Client: How does a small protein grip a surface where arginines and acidic residues are interspersed with nonpolar patches? The target is an Actinomycetes protein of the haloacid dehalogenase superfamily, subfamily IA, variant 3, and the design is a 79-residue minibinder.

Target sequence: MPTRALVFDFDGTLADTESAVLRSWRELFREHGVELPMEAWYAVIGTQHTTPAMFALLAEHVPDVDPEALRPRTRARVFELLETLGPREGVRSYLDAAKDLGLALAVASSSSGAWVRPHLDRLGLAGYFDAVLTGDRHRAKPDPDLYLAALDALGTRAEETIAFEDTPHGVTAAKAAGLTCVAVPNAITERLDFGQADVVLPSFTAKPLEALLTRRAAPPAGPGTAAGL

Starting binder: DYEPDEDDYMMIYYYVLQVFKRLRKEFIEDNGDDDDDDPEFIEELKNIFRDRTKNVFGDEYPLYEGLLDSLFDYFVVNQ

Predicted starting complex, target first:
Amino acid sequence: MPTRALVFDFDGTLADTESAVLRSWRELFREHGVELPMEAWYAVIGTQHTTPAMFALLAEHVPDVDPEALRPRTRARVFELLETLGPREGVRSYLDAAKDLGLALAVASSSSGAWVRPHLDRLGLAGYFDAVLTGDRHRAKPDPDLYLAALDALGTRAEETIAFEDTPHGVTAAKAAGLTCVAVPNAITERLDFGQADVVLPSFTAKPLEALLTRRAAPPAGPGTAAGL
Amino acid sequence: DYEPDEDDYMMIYYYVLQVFKRLRKEFIEDNGDDDDDDPEFIEELKNIFRDRTKNVFGDEYPLYEGLLDSLFDYFVVNQ
Repeated sequence: MPTRALVFDFDGTLADTESAVLRSWRELFREHGVELPMEAWYAVIGTQHTTPAMFALLAEHVPDVDPEALRPRTRARVFELLETLGPREGVRSYLDAAKDLGLALAVASSSSGAWVRPHLDRLGLAGYFDAVLTGDRHRAKPDPDLYLAALDALGTRAEETIAFEDTPHGVTAAKAAGLTCVAVPNAITERLDFGQADVVLPSFTAKPLEALLTRRAAPPAGPGTAAGL
Repeated sequence: DYEPDEDDYMMIYYYVLQVFKRLRKEFIEDNGDDDDDDPEFIEELKNIFRDRTKNVFGDEYPLYEGLLDSLFDYFVVNQ
């Protein structure tokens, strides 16, 4: 089946928001004399549960912590860190190539619309996408709901659609929805297990989109060479 | 009514502030007028802001419209 649509995760995939979020939490933990255990971070990355899980973990070490007093600082710090960052390298080239090929484009994110949509505008990426699906109305990854909603919004079939993800939870969601999934890990997620992904790329600059689509669109011919048994 | 949690509110707050400052700066540069109190200037700026935020929030714009407009009006008075 020829590819007709691409669906992108946002956090850590289109932009390195995961590094900013992690740095904000590491700074907060260190202010309280605690090193953030990276295993705890890896357990929640790519889900809606990161903030509650991080405060619960901090409270295990600092019993008097007040999450309501600290949450605005953590969010403000992430925004501050992201102000100088653009899209991940190669992302704009992929989106430009997709537009030139006439592919439908969507974002599917477990994060809220209040997070995703302003960042898409700030990054200059909002105009590429025909649909933006967010966690306000859909179950979080690894549930396939966001990817199924993206297929519905684009009017495309799962076998015609490629997902791009940076986390195993996101790959699980895309595969459960029936999509081909390309994992493009970042410096934080590169050591995680992407065994469910159909393709793992070290970066968006490692392979141009057209080369990726050629692999999908031209499988080896088999039936036309019928060698009898 | 849209009732954001604190994180979403702060994200939208900083977003509106940044858009407001950029639009005001661009409008003054294009027109050479530095009178921030002109009602026609403010109304035109608000229309540009609404058009931008309608595009950004897409089909979800009605959910955010009230908060976006309130924050814009707040920054007109307090900036």

Consultant: It has to cover those patches while accommodating the charges around them. Every structure and binding verdict here is a prediction from a modelled interface, with nothing measured.

On the binder's first helix, Asp7 pairs with target Arg71 and Arg75, while binder Met11, Ile12, Tyr14 and Tyr15 cover a surface that includes target Phe79, Ala114, Trp115 and Pro118. The second helix and the following loop meet target Arg117 and Asp121. Each trial alters the best binder so far, which I call the incumbent.

Client: Would Tyr2→Met likely compromise the binder's hold?

Consultant: Yes, the predicted hold weakens. Binder Tyr2 lies in a loop and only grazes target Ala114, yet with methionine the binder has no reliable placement. So faint a contact doesn't explain the loss. Tyrosine stays.

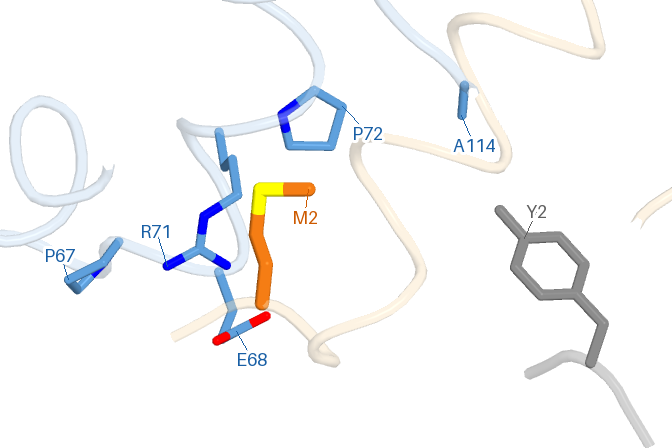
Tyr2→Met laid onto the earlier pose, with the old side chain gray, the new one orange, and target residues including Arg71, Pro72 and Ala114 blue. Here and below, any dashes link polar atoms that lie close in one sampled model; the text counts only contacts that most of the models share.

Client: With Glu60→Gln, would the binder hold on more firmly?

Consultant: No, it is expected to hold about as firmly, so the incumbent stands. This loop glutamate forms salt bridges with target Arg117 and Arg137 but sits near the negative Asp136. Glutamine instead hydrogen-bonds to target Arg117, Thr134 and Asp136. Lost attraction may be balanced by new bonds and reduced repulsion.

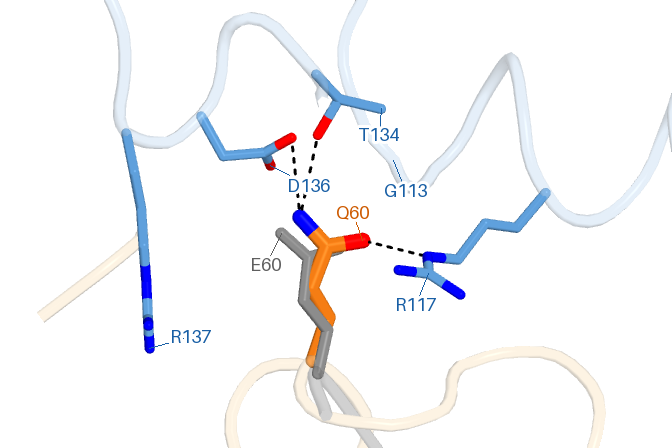
Glu60→Gln with target Arg117, Thr134, Asp136 and Arg137.

Client: What does Gln18→Lys do to the interaction?

Consultant: Nothing notable; the modelled interaction holds. On the first helix, glutamine rests against target Phe79, whereas lysine forms a salt bridge with target Glu83. That seems an even exchange, and it isn't kept.

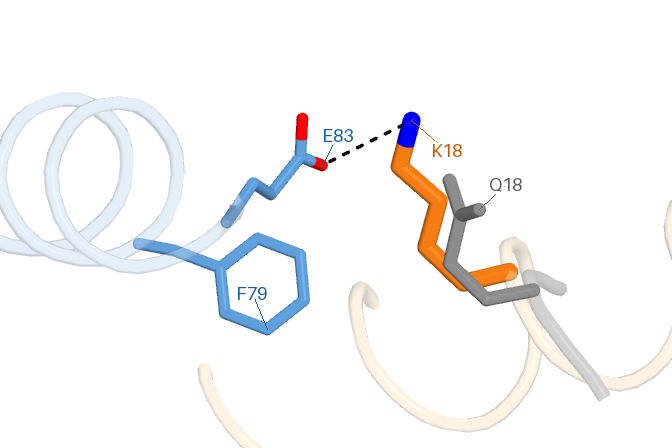
Gln18→Lys with target Phe79 and Glu83.

Client: Any binding benefit from Phe57→Glu?

Consultant: None; it is predicted to be a severe liability and is dropped. Binder Phe57, on the second helix, lies against target Arg117 and Pro118, with a backbone hydrogen bond to the arginine. The variant cannot be placed with confidence. Although glutamate could in principle pair with arginine, this spot probably needs the ring's nonpolar surface.

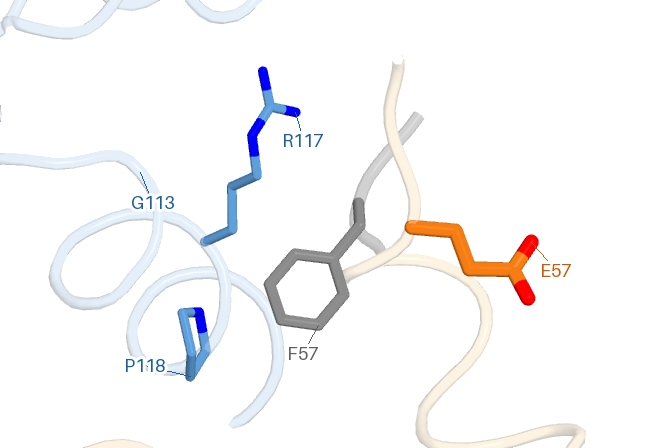
Phe57→Glu with target Gly113, Arg117 and Pro118.

Client: True or false: Asp8→Tyr/Ile12→Ala and the incumbent bind about equally?

Consultant: False; the variant is computed to bind far worse, and its position is uncertain. Both original first-helix residues touch target Ala114, and the aspartate hydrogen-bonds to target Ser112. A bulky ring might crowd that spot, or alanine might leave a gap, but the trial cannot separate them. Neither change is kept.

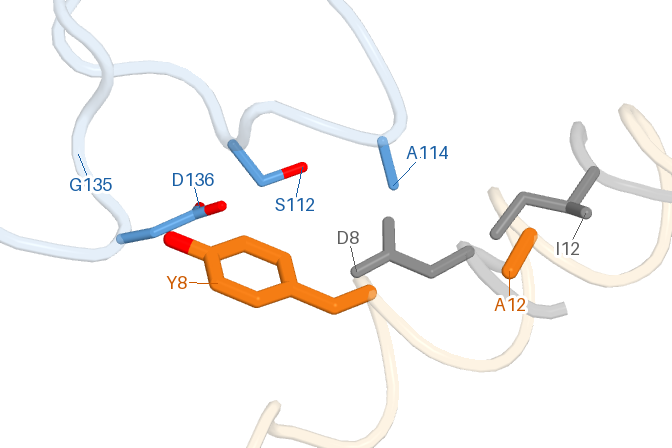
Asp8→Tyr/Ile12→Ala with target Ser112, Ala114 and Asp136.

Client: I'm deciding whether to order Glu6→Tyr. Does it bind better or worse than the incumbent?

Consultant: Better; predicted binding improves, making this the new incumbent. The first-helix glutamate touches target Pro72 but lies near the like charge of target Glu68. Tyrosine is neutral and leans against target Arg71. Relief from repulsion and packing by the ring may both contribute.

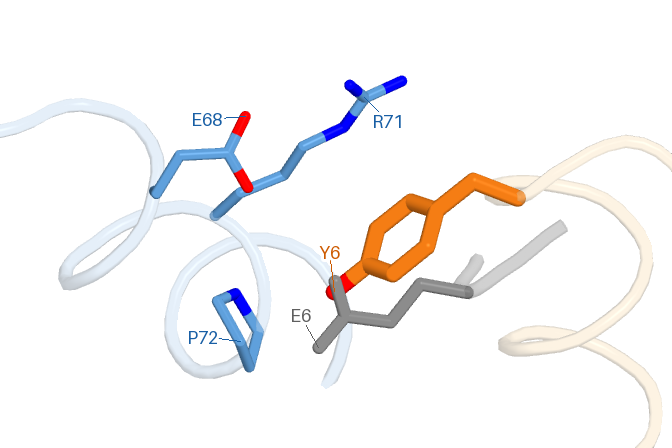
Glu6→Tyr with target Glu68, Arg71 and Pro72.

Client: Is Gly58→Tyr likely to compromise the hold?

Consultant: Yes, the modelled hold suffers, so glycine stays. Either loop residue only brushes target Arg117. Elsewhere, binder Glu60 loses its salt bridge to target Arg137, and binder Asp8 comes near the negative target Asp136. Glycine may permit a backbone shape that positions its neighbours better.

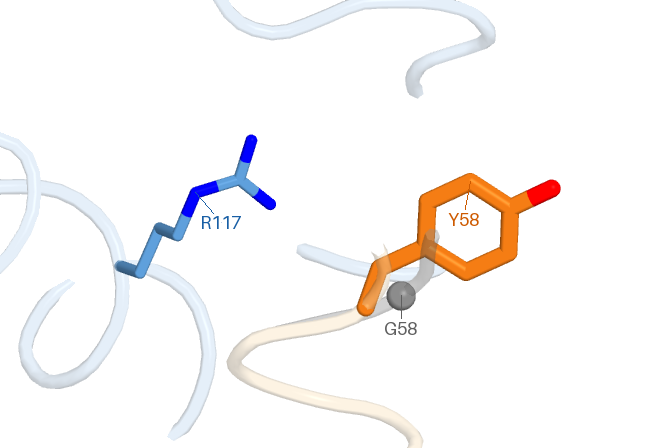
Gly58→Tyr with target Arg117.

Client: If the binder carried Tyr2→Ser, would it grip more firmly?

Consultant: No, far less firmly by prediction, and the change is discarded. Tyrosine's marginal contact with target Ala114 gives way to a complex too uncertain to read. Since methionine also does poorly, the ring may support the binder's own structure, though the contacts don't establish that.

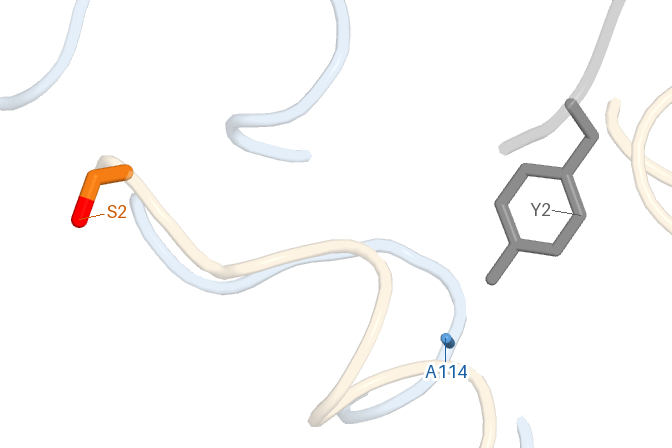
Tyr2→Ser laid onto the earlier pose, with target Ala114.

Client: Tell me what Arg52→Tyr does to the interaction.

Consultant: It tightens the predicted interaction and joins Tyr6 in the incumbent. On the second helix, arginine makes a salt bridge with target Asp121; tyrosine both hydrogen-bonds to that aspartate and lies against it. Binder Glu60 also gains a hydrogen bond to target Thr134. A snug polar contact may be worth more here than a charge pair.

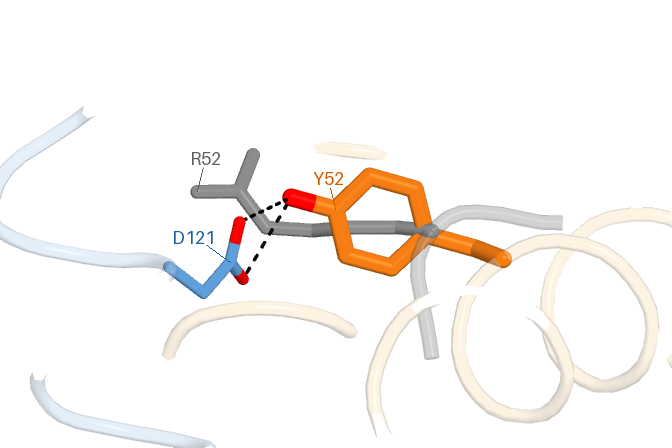
Arg52→Tyr with target Asp121.

Client: Does Tyr6→His bring any binding benefit?

Consultant: None; it's a predicted liability, so tyrosine remains. In the current background both rings contact target Arg71 and Pro72, which leaves the difference unexplained. Perhaps the smaller, more polar histidine covers them less effectively.

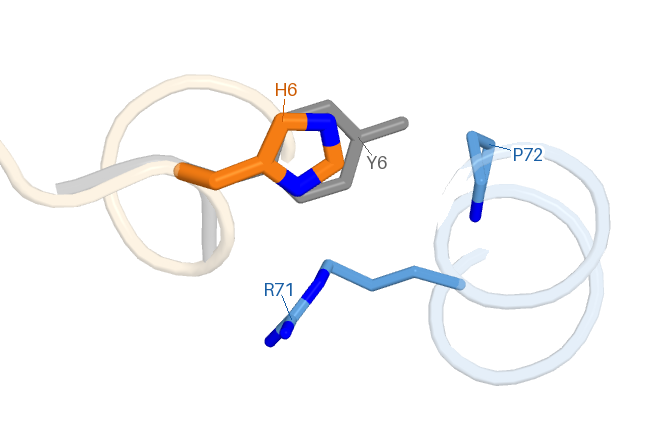
Tyr6→His with target Arg71 and Pro72.

Client: Suppose I claim that Met10→Ile binds about as well as the incumbent. True or false?

Consultant: False; it is expected to bind worse and is set aside. This first-helix methionine only skims target Arg75 and Phe79. Isoleucine settles against target Pro72 and Arg75, but binder Met11 loses contact with target Pro118 and His119. Branching close to the backbone may shift the helix at its neighbour's expense.

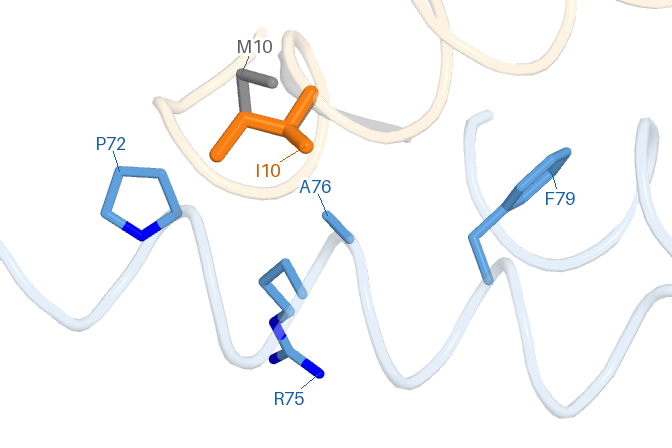
Met10→Ile with target Pro72, Arg75, Ala76 and Phe79.

Client: If I order Tyr15→Leu/Phe57→Val, should I expect better or worse binding?

Consultant: Much worse; computed binding drops sharply, with no dependable arrangement of the complex. Both binder rings normally cover target Pro118, and the tyrosine hydrogen-bonds to target Asp121. Smaller aliphatic side chains probably cannot fill the same space, though neither change can be blamed alone. Both rings stay.

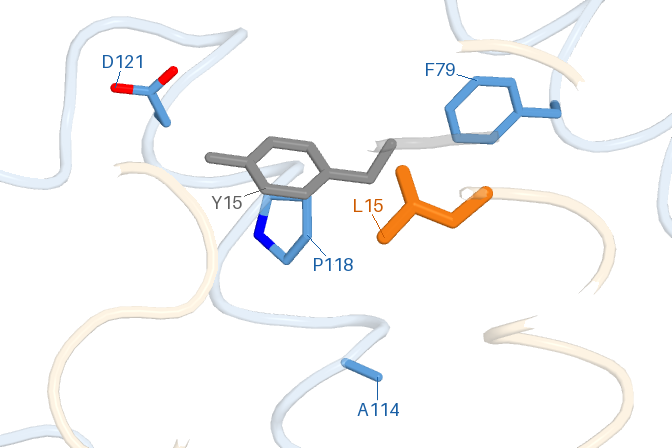
Tyr15→Leu with target Phe79, Ala114, Pro118 and Asp121.

Client: Would Tyr52→Phe/Asp59→Met likely compromise the grip?

Consultant: Yes, badly, according to the prediction, so the incumbent stands. The pair removes the hydroxyl available to bond with target Asp121 and the loop charge that pairs with target Arg117. No trustworthy placement emerges, and either loss, or both, could be responsible.

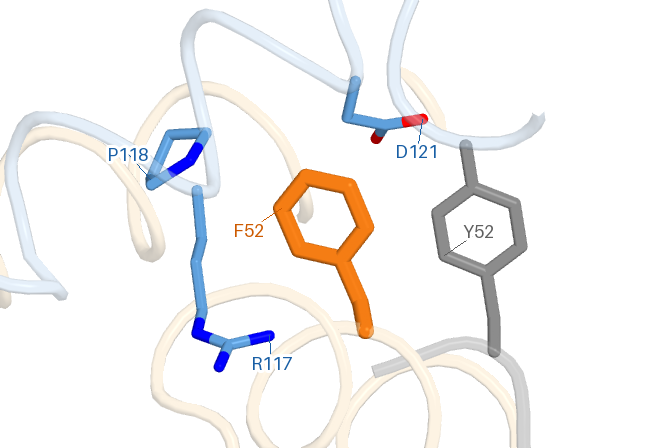
Tyr52→Phe laid onto the earlier pose, with target Arg117, Pro118 and Asp121.

Client: Would Val56→Arg make the binder hold more firmly?

Consultant: No, the modelled hold is far weaker, and valine stays. This second-helix valine nestles against target Arg117 and Asp121. Arginine keeps the backbone hydrogen bond to the former and adds a salt bridge to the latter, but loses the packing against target Arg117. A long, positive side chain may fit poorly beside that arginine, despite the new charge pair.

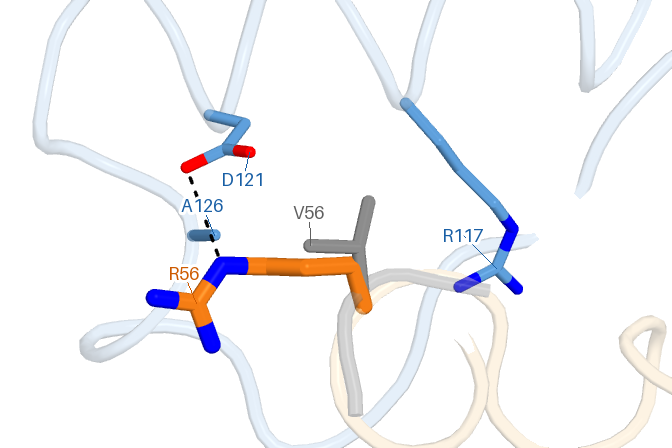
Val56→Arg with target Arg117, Asp121 and Ala126.

Client: How does Met10→Leu/Val56→Glu affect the interaction?

Consultant: It greatly loosens the predicted interaction and isn't carried forward. The variant's contacts can't be assigned reliably. Binder Met10 is peripheral in the incumbent, whereas replacing Val56 would put a negative charge beside target Asp121. That makes glutamate a plausible cause, but this trial doesn't isolate it.

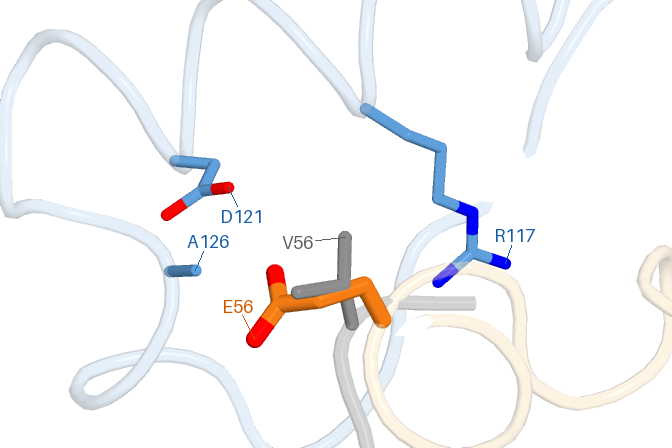
Val56→Glu with target Arg117, Asp121 and Ala126.

Client: Any benefit to binding from Met11→Asn/Glu60→Thr?

Consultant: Yes, a predicted benefit, and both changes enter the incumbent. On the first helix, methionine contacts target Phe79, Trp115, Pro118 and His119. Asparagine retains Phe79 and Trp115, touches target Ala114 and hydrogen-bonds to target Arg75. In the loop, threonine makes little contact, giving up the salt bridge to target Arg117 but removing a negative charge near target Asp136.

The effects spread. Binder Tyr2 now rests on target Asp136 and binder Asp7 hydrogen-bonds to target Thr51, while binder Val56 and Tyr64 lose hydrogen bonds to target Arg117 and Ala114, respectively. The gain may reflect an overall resettling, and neither change earns the credit alone.

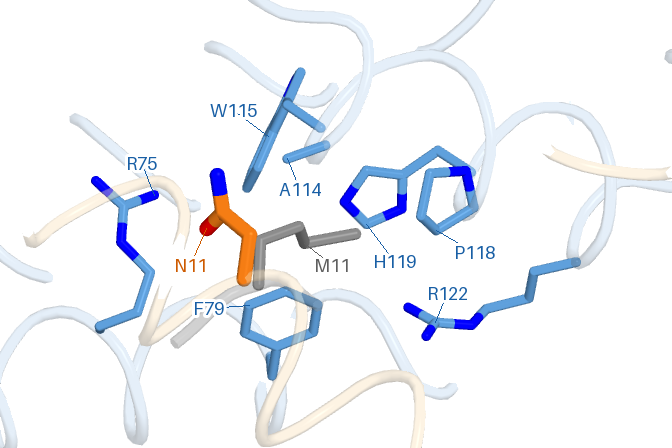
Met11→Asn with target Arg75, Phe79, Ala114, Trp115, Pro118 and His119.

Client: True or false: Met10→Leu and the incumbent bind about equally?

Consultant: True, as modelled, so methionine stays. It now lies against target Pro72 and Arg75; leucine does too, and also reaches target Arg71. This tolerance points toward Val56→Glu as the trouble in the earlier pair, although the background differs.

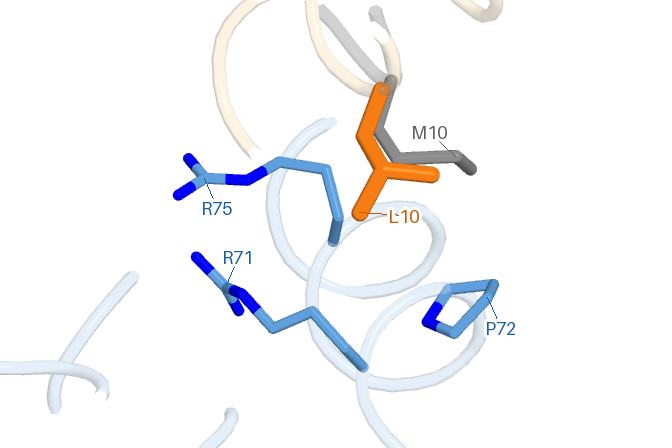
Met10→Leu with target Arg71, Pro72 and Arg75.

Client: I'm considering ordering Tyr6→Met/Tyr15→Phe. Better or worse than the incumbent?

Consultant: Neither; predicted binding is about the same, and the pair isn't adopted. Methionine keeps contact with target Arg71 but loses Pro72. Phenylalanine still covers target Pro118, without the hydrogen bond to Asp121. That bond appears dispensable, unless the two changes offset each other.

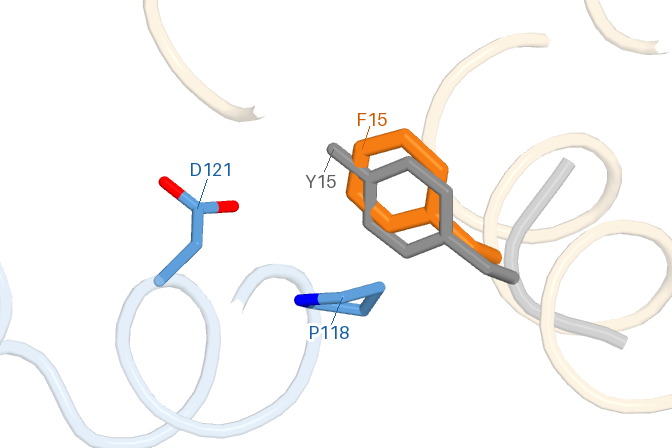
Tyr15→Phe with target Pro118 and Asp121.

Client: Which design comes out best overall?

Consultant: The one carrying Glu6→Tyr/Met11→Asn/Arg52→Tyr/Glu60→Thr. It is predicted to bind far better than the start, with a confidently modelled interface.

Final binder: DYEPDYDDYMNIYYYVLQVFKRLRKEFIEDNGDDDDDDPEFIEELKNIFRDYTKNVFGDTYPLYEGLLDSLFDYFVVNQ

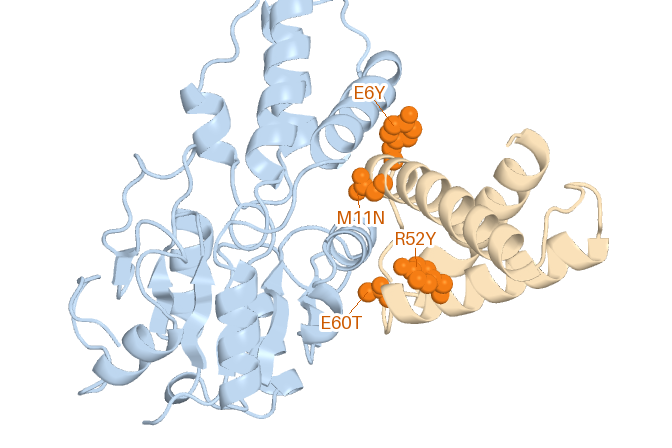
The whole final complex, with the target pale blue, the binder pale orange and the side chains that differ from the start as orange spheres.

Client: So what does this target want from a binder?

Consultant: The predictions favor close packing around target Arg117, Pro118 and Asp121. On the binder, that means compact Val56, aromatic Phe57, probably a ring at position 15, and a tyrosine at 52 that both packs and hydrogen-bonds. Near target Arg71, they favor a sizeable neutral residue at binder position 6, with tyrosine ahead of histidine or glutamate. Binder Asn11 and Thr60 are favored as a pair.

The best model also keeps binder Asp7 and Asp59 paired with target Arg75 and Arg117, and binder Asp8 and Ile12 against target Ala114, though none is tested alone.

The predictions argue against charged side chains at binder position 56, glutamate at 57 and isoleucine at 10. They also favor retaining binder Tyr2 and Gly58, however sparse their contacts. An added salt bridge is no guarantee of a predicted gain here, especially when it costs existing packing.